Fitting a minibinder to a GNAT family acetyltransferase

The site on this GNAT family N-acetyltransferase posed a mixed chemical problem. Nonpolar side chains from helices and strands lay among charged residues and backbone groups available for hydrogen bonding, so a binder had to displace water from greasy surface without leaving the polar groups unpartnered. Every structure and effect below was computed, and none has been confirmed by experiment.

The target sequence: MTFDIRPTPPDHPQVLALIAELDAYLLSVYPPEENYLLDLSGLMHPSVTFLGAWMGDTVVGCGAVRTMPAEPATDGKPYGEIKRMFVTPAQRGARLGPRILAALETVLHAQGIDRALMETGEELAAAARMYRANGYVERGPFGEYPDNGSSLFLEKRWKTD

The starting minibinder, 63 residues long: MELSEEELREVVKALMDKVIEGKNSAFYMSIVASLAQKYPEHRKIFQEEVDRAAEEGDFYILK

Predicted starting complex, target first:
């Protein structure tokens, strides 16, 4: 089974369908006030790179990274925020999650950014396990996220030139 | 009609098993989301069953 992970318009009809499914999971798991979602206009902003995972002409997964300005919590350095990761259940065993994540990290490397951050929750232990297995470690809050005890914040850092 | 906690868990489990099968997952997930809105006091049931399904189905979600 062959997959192509590449820049994809966030308003592509198949992407909109994936995002609707992702939102259904989020509405099931989190109280509405804990969802910090990028809407379509946010995903189309120039600071955002949106990748689709394609199996032939079908989009079966996605992920985004938003370039964020330096702040004290990030050692005064800009960073990438990973958002909107989703892989359809039909693709189990393909390990698309780690592949999409690696592709997003490659985007950050090309921009000279040395770190990726994310906000998630311990309620989704399977997802958290995948991120930790790929070098993400727990950290404190960043950006506008509150320290409310329900969020899990993760960070991966690397060397850049 | 209102489901007991035990009935709700069994219904959500069955729906998530259909999600894991991968055929028409969006349809079944929309029903799960509707139930979660109707039973916000039982959010832990949905968290547990979605996490189980994600582990078994090898799929990933991030806000």
């Amino acid at each position: 089974m062959t997959f192509d992970i590449r820049p994809t318009p966030p308003d592509h009809p198949q992407v909109l369908a994936l995002i609707a499914e992702l939102d259904a999971y989020l509405l099931s798991v989190y109280p509405p006030e804990e969802n910090y979602l990028l809407d379509l206009s946010g995903l189309m902003h120039p600071s955002v790179t949106f990748l689709g995972a394609w199996m032939g002409d079908t989009v079966v997964g996605c992920g985004a990274v938003r370039t964020m300005p330096a702040e004290p919590a990030t050692d005064g350095k800009p960073y990438g925020e990973i958002k909107r990761m989703f892989v359809t259940p039909a693709q189990r065993g393909a390990r698309l999650g780690p592949r999409i994540l690696a592709a997003l990290e490659t985007v950050l490397h090309a921009q000279g950014i040395d770190r990726a951050l994310m906000e998630t929750g311990e309620e989704l232990a399977a997802a958290a396990r995948m991120y930790r297995a790929n070098g993400y470690v727990e950290r404190g809050p960043f950006g506008e996220y509150p320290d409310n005890g329900s969020s899990l914040f993760l960070e991966k850092r690397w060397k850049t030139d | 009609m209102e489901l007991s906690e035990e009935e709700l868990r069994e219904v959500v489990k069955a729906l998530m098993d259909k999600v894991i099968e991968g055929k028409n997952s969006a349809f079944y997930m929309s029903i799960v989301a509707s139930l979660a809105q109707k039973y916000p006091e039982h959010r832990k049931i949905f968290q547990e069953e979605v996490d189980r399904a994600a582990e078994e189905g090898d799929f990933y979600i991030l806000k």

The binder laid its second and third helices against the target, while its C-terminal loop ran alongside a target strand. Each variant was made from the best design so far, called the template.

The first variant combined F59M and Y60L in that loop. Binder Phe59 had rested on target Tyr25 and Pro89, and Tyr60 on target Val87, Gly97, Pro98 and Met130. Predicted affinity rose, and the pair entered the template. Met59 kept the same partners, while Leu60 left Pro98 and reached target Met85, Ala127 and Tyr131. Leucine may have fitted this nonpolar patch better, although neither replacement was tested alone.

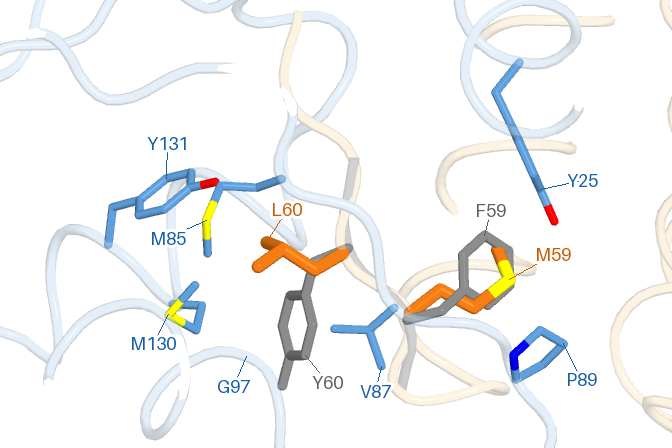
F59M and Y60L near target Tyr25, Met85 and Tyr131, with old side chains gray, new ones orange and target residues blue. Here and below, any dashes link polar atoms that lie close in one sampled model; the discussion ignores those that don't recur across predictions.

K63F replaced the binder's terminal lysine, which formed a salt bridge with target Glu119 and a hydrogen bond to the backbone of Glu34. Computed binding went down. Phenylalanine still touched target Leu26 and Tyr30 but could make neither polar link, which probably explained the loss.

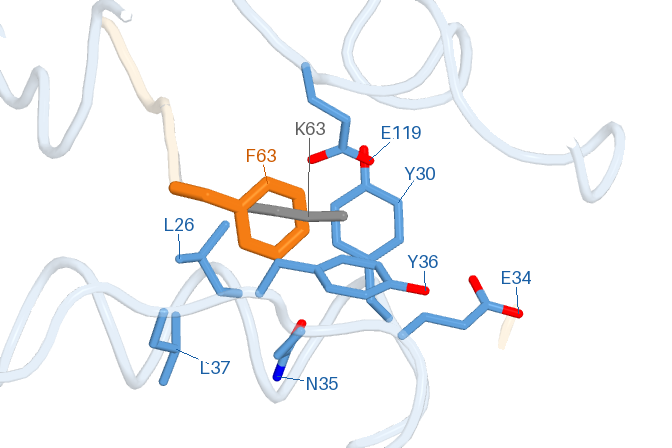
K63F among target Leu26, Tyr30, Glu34 and Glu119.

In the binder's third helix, F46M changed a phenylalanine that lay against target Ser28. The variant was predicted to bind more weakly. Methionine touched the same serine, so the contacts offered no explanation.

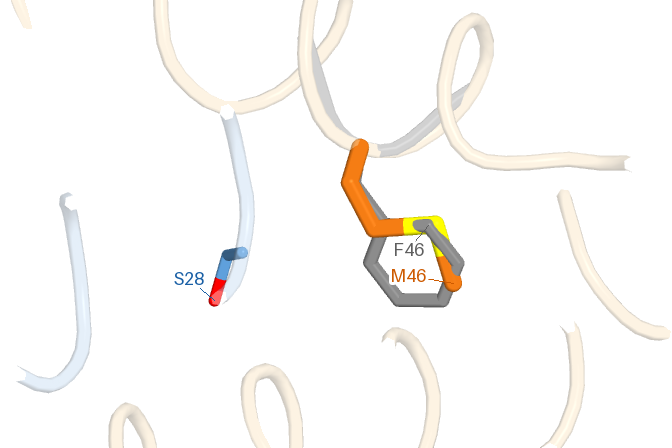
F46M beside target Ser28.

I20E altered the first helix, where binder Ile20 met target Arg92 through a backbone hydrogen bond. The replacement was predicted to improve binding and was carried forward. Glu20 formed a salt bridge with Arg92, and binder Asp58 gained contacts with target Arg95 and the Leu96 backbone, although binder Leu60 lost its hold on target Val87 and Ala127. Giving the arginine an oppositely charged partner likely outweighed those losses.

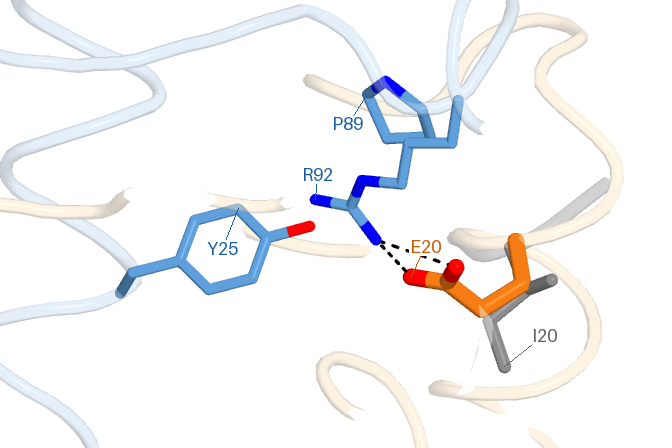
I20E with target Tyr25, Pro89 and Arg92.

M29Y and E55K came together. Met29, in the binder's second helix, sat on target Ala24 and Tyr25, while Glu55, in the third, paired with target Arg129. Predicted affinity fell sharply. Tyr29 exchanged Ala24 for target Glu21 and hydrogen-bonded to Arg92, and Lys55 only grazed Arg129. Either the bulky ring or the conversion of a salt bridge into a pair of like charges could have been responsible.

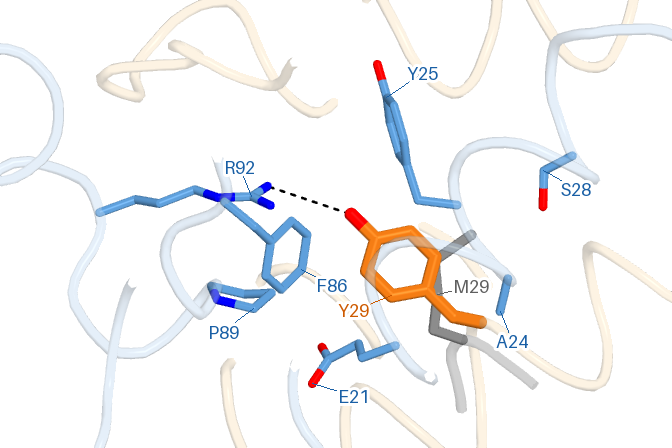
M29Y near target Glu21, Ala24, Tyr25 and Arg92.

Back in the loop, M59Q was paired with I61L. In the template, binder Met59 now leaned on target Arg92, and Ile61 on target Tyr25, Phe86 and Leu124. Computed binding was essentially unchanged, so the template stayed. Leu61 kept those hydrophobic partners, whereas Gln59 made only glancing contacts. This suggested that position 59 contributed little and that 61 accepted a similar side chain, though opposing effects might have cancelled.

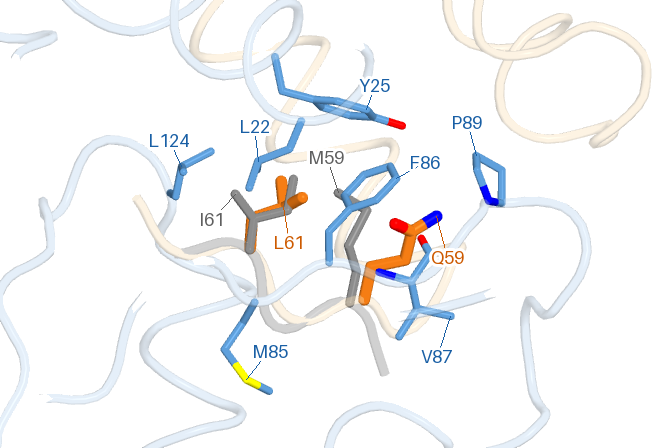
M59Q and I61L near target Tyr25, Phe86, Pro89 and Leu124.

L62K changed a binder leucine nestled among target Ile82, Lys83, Met85, Met118, Thr120 and Tyr131, with its backbone hydrogen-bonded to those of Arg84 and Met85. The replacement was predicted to impair binding. Lys62 reached the backbone of target Glu119 but lost Ile82, Thr120, Tyr131 and the bond to Arg84. Placing a positive charge in a largely nonpolar pocket, close to target Lys83, was probably costly.

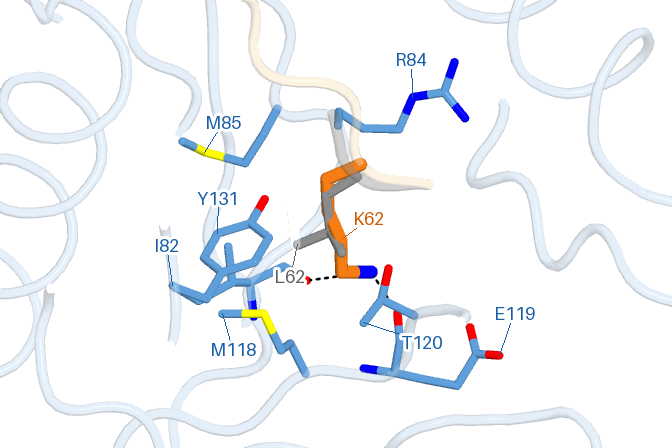
L62K among target Ile82, Met85, Met118 and Glu119.

M29H changed only the binder methionine lying over target Ala24 and Tyr25. Computed binding went down steeply. Histidine retained both neighbors and even added a hydrogen bond to target Ser28, so the contacts alone did not account for the drop. A flexible, nonpolar chain may have suited this spot better than a rigid ring with polar atoms, a reading consistent with the earlier tyrosine variant.

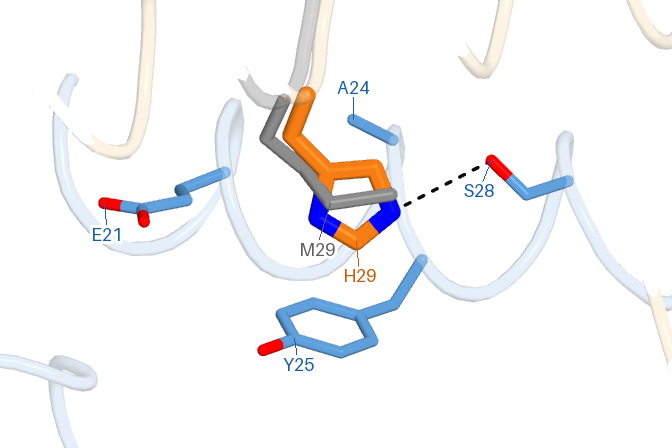
M29H beside target Ala24, Tyr25 and Ser28.

R43E reversed a charge in the third helix. Binder Arg43 had stretched across target Val29, Tyr30 and Pro31 and hydrogen-bonded to the backbone of Leu27. This variant was predicted to bind far more weakly, and it could not be placed reliably on the target. Glutamate is shorter and cannot donate a hydrogen bond to a backbone carbonyl, so it may have removed an anchor.

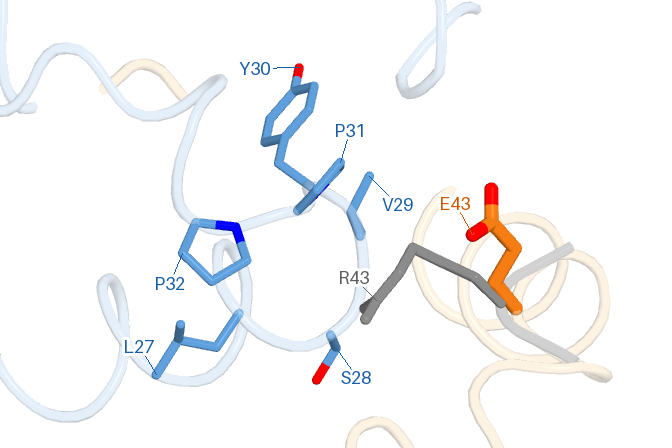
R43E near target Leu27, Val29, Tyr30 and Pro31.

E20D and L62V shortened two binder side chains, the glutamate paired with target Arg92 and the leucine in the pocket around target Met85. Predicted affinity fell. Asp20 scarcely reached Arg92, and Val62 kept its backbone bonds but lost target Ile82, Met118 and Thr120. Both replacements preserved chemical character, which pointed to reach as the problem without showing which position mattered more.

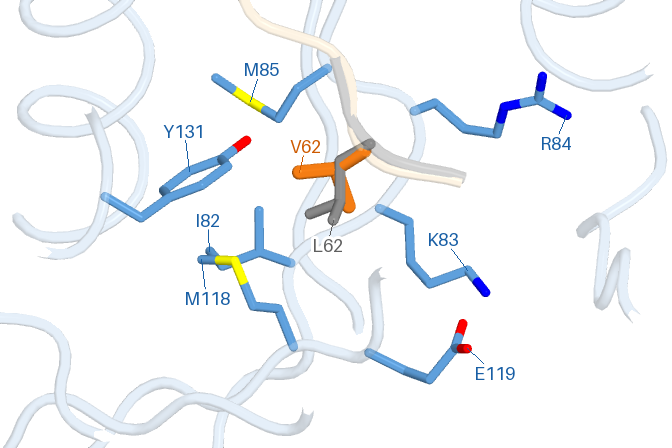
L62V among target Ile82, Met85, Met118 and Tyr131.

In the second helix, A36L replaced a binder alanine that sat against target Ser28. The change was predicted to diminish binding greatly, and no trustworthy arrangement of the complex emerged. Plausibly, the two helices approached so closely here that a methyl group fitted where a leucine could not.

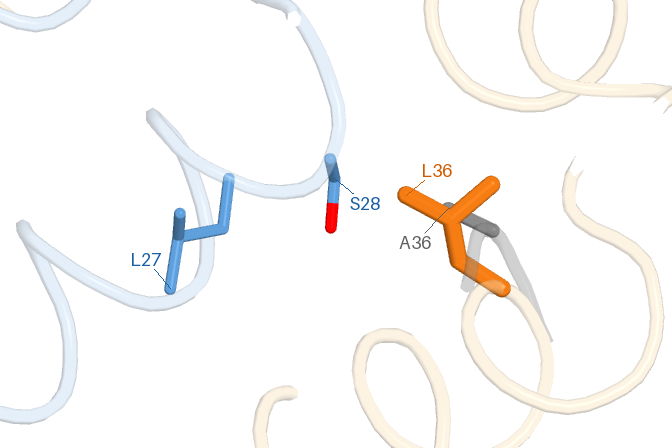
A36L beside target Leu27 and Ser28.

Another variant joined E55L with I61W. Binder Glu55 had touched target Ala126 as well as pairing with Arg129, and binder Ile61 lay against target Tyr25, Phe86 and Leu124. Computed binding went down. Leu55 kept only Ala126, while Trp61 retained the isoleucine's partners and added target Leu22. The missing salt bridge was a likely cause, although crowding by tryptophan could not be excluded.

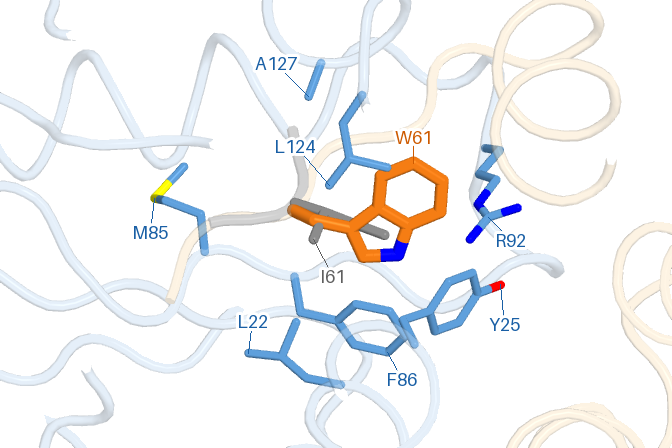
I61W among target Leu22, Tyr25, Phe86 and Leu124.

L62W put tryptophan in place of the binder leucine that contacted target Ile82, Lys83 and the rest of that pocket. Predicted affinity fell a long way. The ring touched target Met85, Met118, Glu119, Thr120 and Tyr131, but contact with Ile82 and Lys83 disappeared, as did the backbone bond to Arg84. Binder Asp58 also let go of target Arg95 and Leu96, suggesting that the extra bulk displaced the loop.

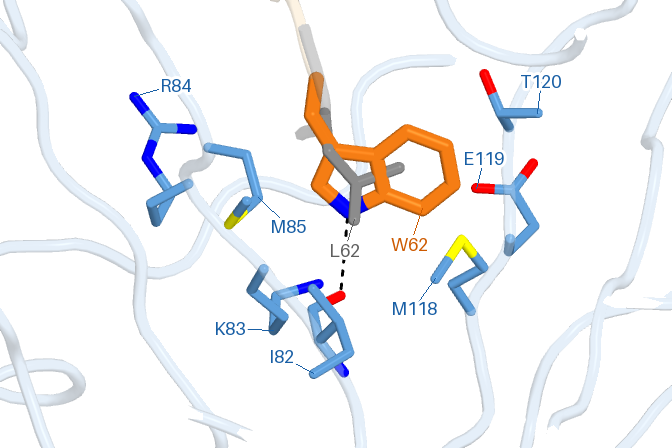
L62W near target Ile82, Lys83, Arg84 and Met118.

E20M and A26R changed the binder glutamate paired with target Arg92 and a second-helix alanine resting on target Glu21. Together they were predicted to impair binding. Met20 touched target Pro89 and had only a backbone hydrogen bond with Arg92. Arg26 lay against target Ala17 and Glu21 without forming a salt bridge. Losing the charge pair at position 20 offered a reasonable explanation, but the two effects were not separated.

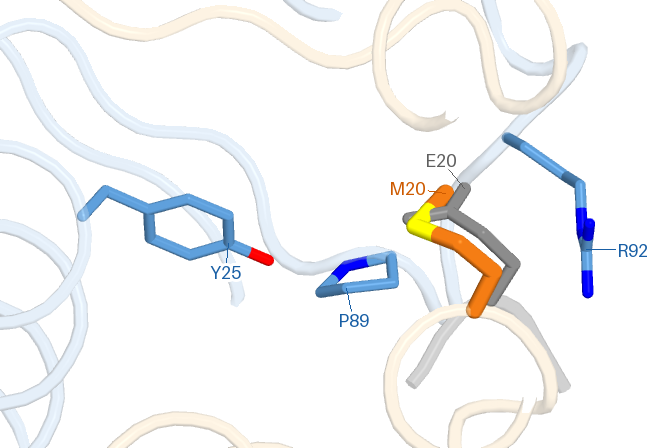
E20M with target Tyr25, Pro89 and Arg92.

D58S and L62N both fell within the loop. Binder Asp58 had hydrogen-bonded to the backbone of target Gly93, Arg95 and Leu96, while Leu62 occupied its pocket. The variant was predicted to bind more weakly. Ser58 merely touched target Arg92, and Asn62 only brushed target Leu26, Lys83 and Glu119. The loop had apparently given up both a polar and a hydrophobic attachment, and either could have mattered.

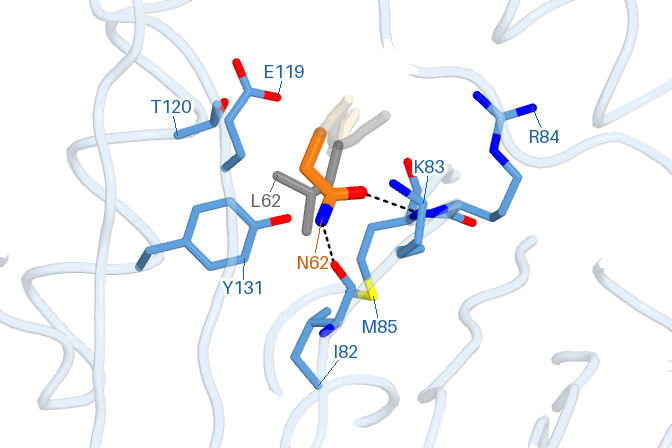
L62N near target Lys83, Met85, Glu119 and Tyr131.

L62I exchanged the same binder leucine, packed between target Ile82, Met85 and their neighbors, for its isomer. Computed binding went down. Ile62 preserved the backbone bonds but missed target Ile82 and Thr120. Since size and hydrophobicity were nearly identical, the likely difference was shape: isoleucine, like valine, branches next to the backbone, whereas leucine branches farther out.

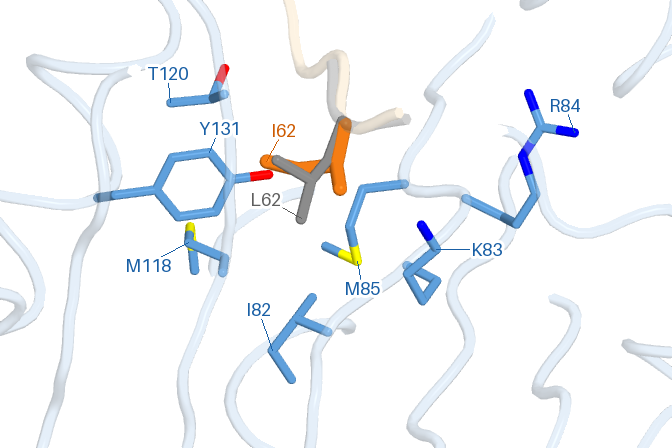
L62I among target Ile82, Met85, Thr120 and Tyr131.

The best design overall carried I20E, F59M and Y60L, and was predicted to bind more tightly than the starting minibinder, with a confidently modelled interface.

Its sequence: MELSEEELREVVKALMDKVEEGKNSAFYMSIVASLAQKYPEHRKIFQEEVDRAAEEGDMLILK

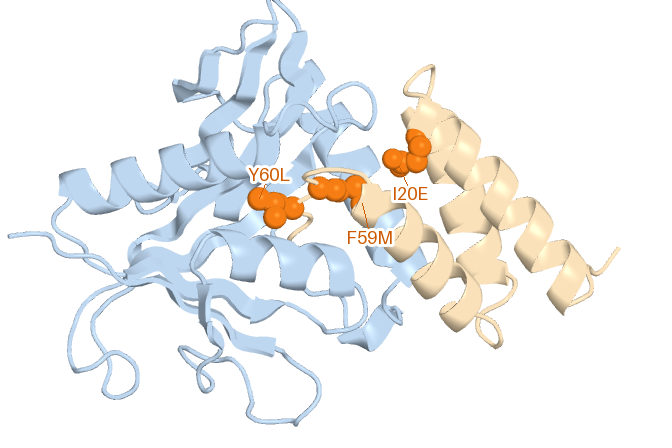
The final complex, with the target pale blue, the binder pale orange and the side chains from I20E, F59M and Y60L as orange spheres.

Against this target, the predictions favored a binder loop that paired its backbone with the target strand and presented closely fitting nonpolar side chains. Leucine was preferred at binder position 62 over charged, larger and differently branched alternatives. Leu60, introduced alongside Met59, suited the patch around target Met130 and Tyr131. Isoleucine or leucine appeared acceptable at 61, and 59 seemed permissive. On the binder helices, the favored choices were methionine at 29, a small alanine at 36 and phenylalanine at 46.

Around that packing, the predictions favored well-placed charges: binder Glu20 for target Arg92, binder Lys63 for target Glu119, and binder Arg43 for the target backbone at Leu27. Binder Glu55 and Asp58 also looked worth keeping, though that evidence came only from paired replacements. The changes most clearly to avoid were extra bulk at binder positions 36 and 62, a polar ring at 29 and a reversed charge at 43.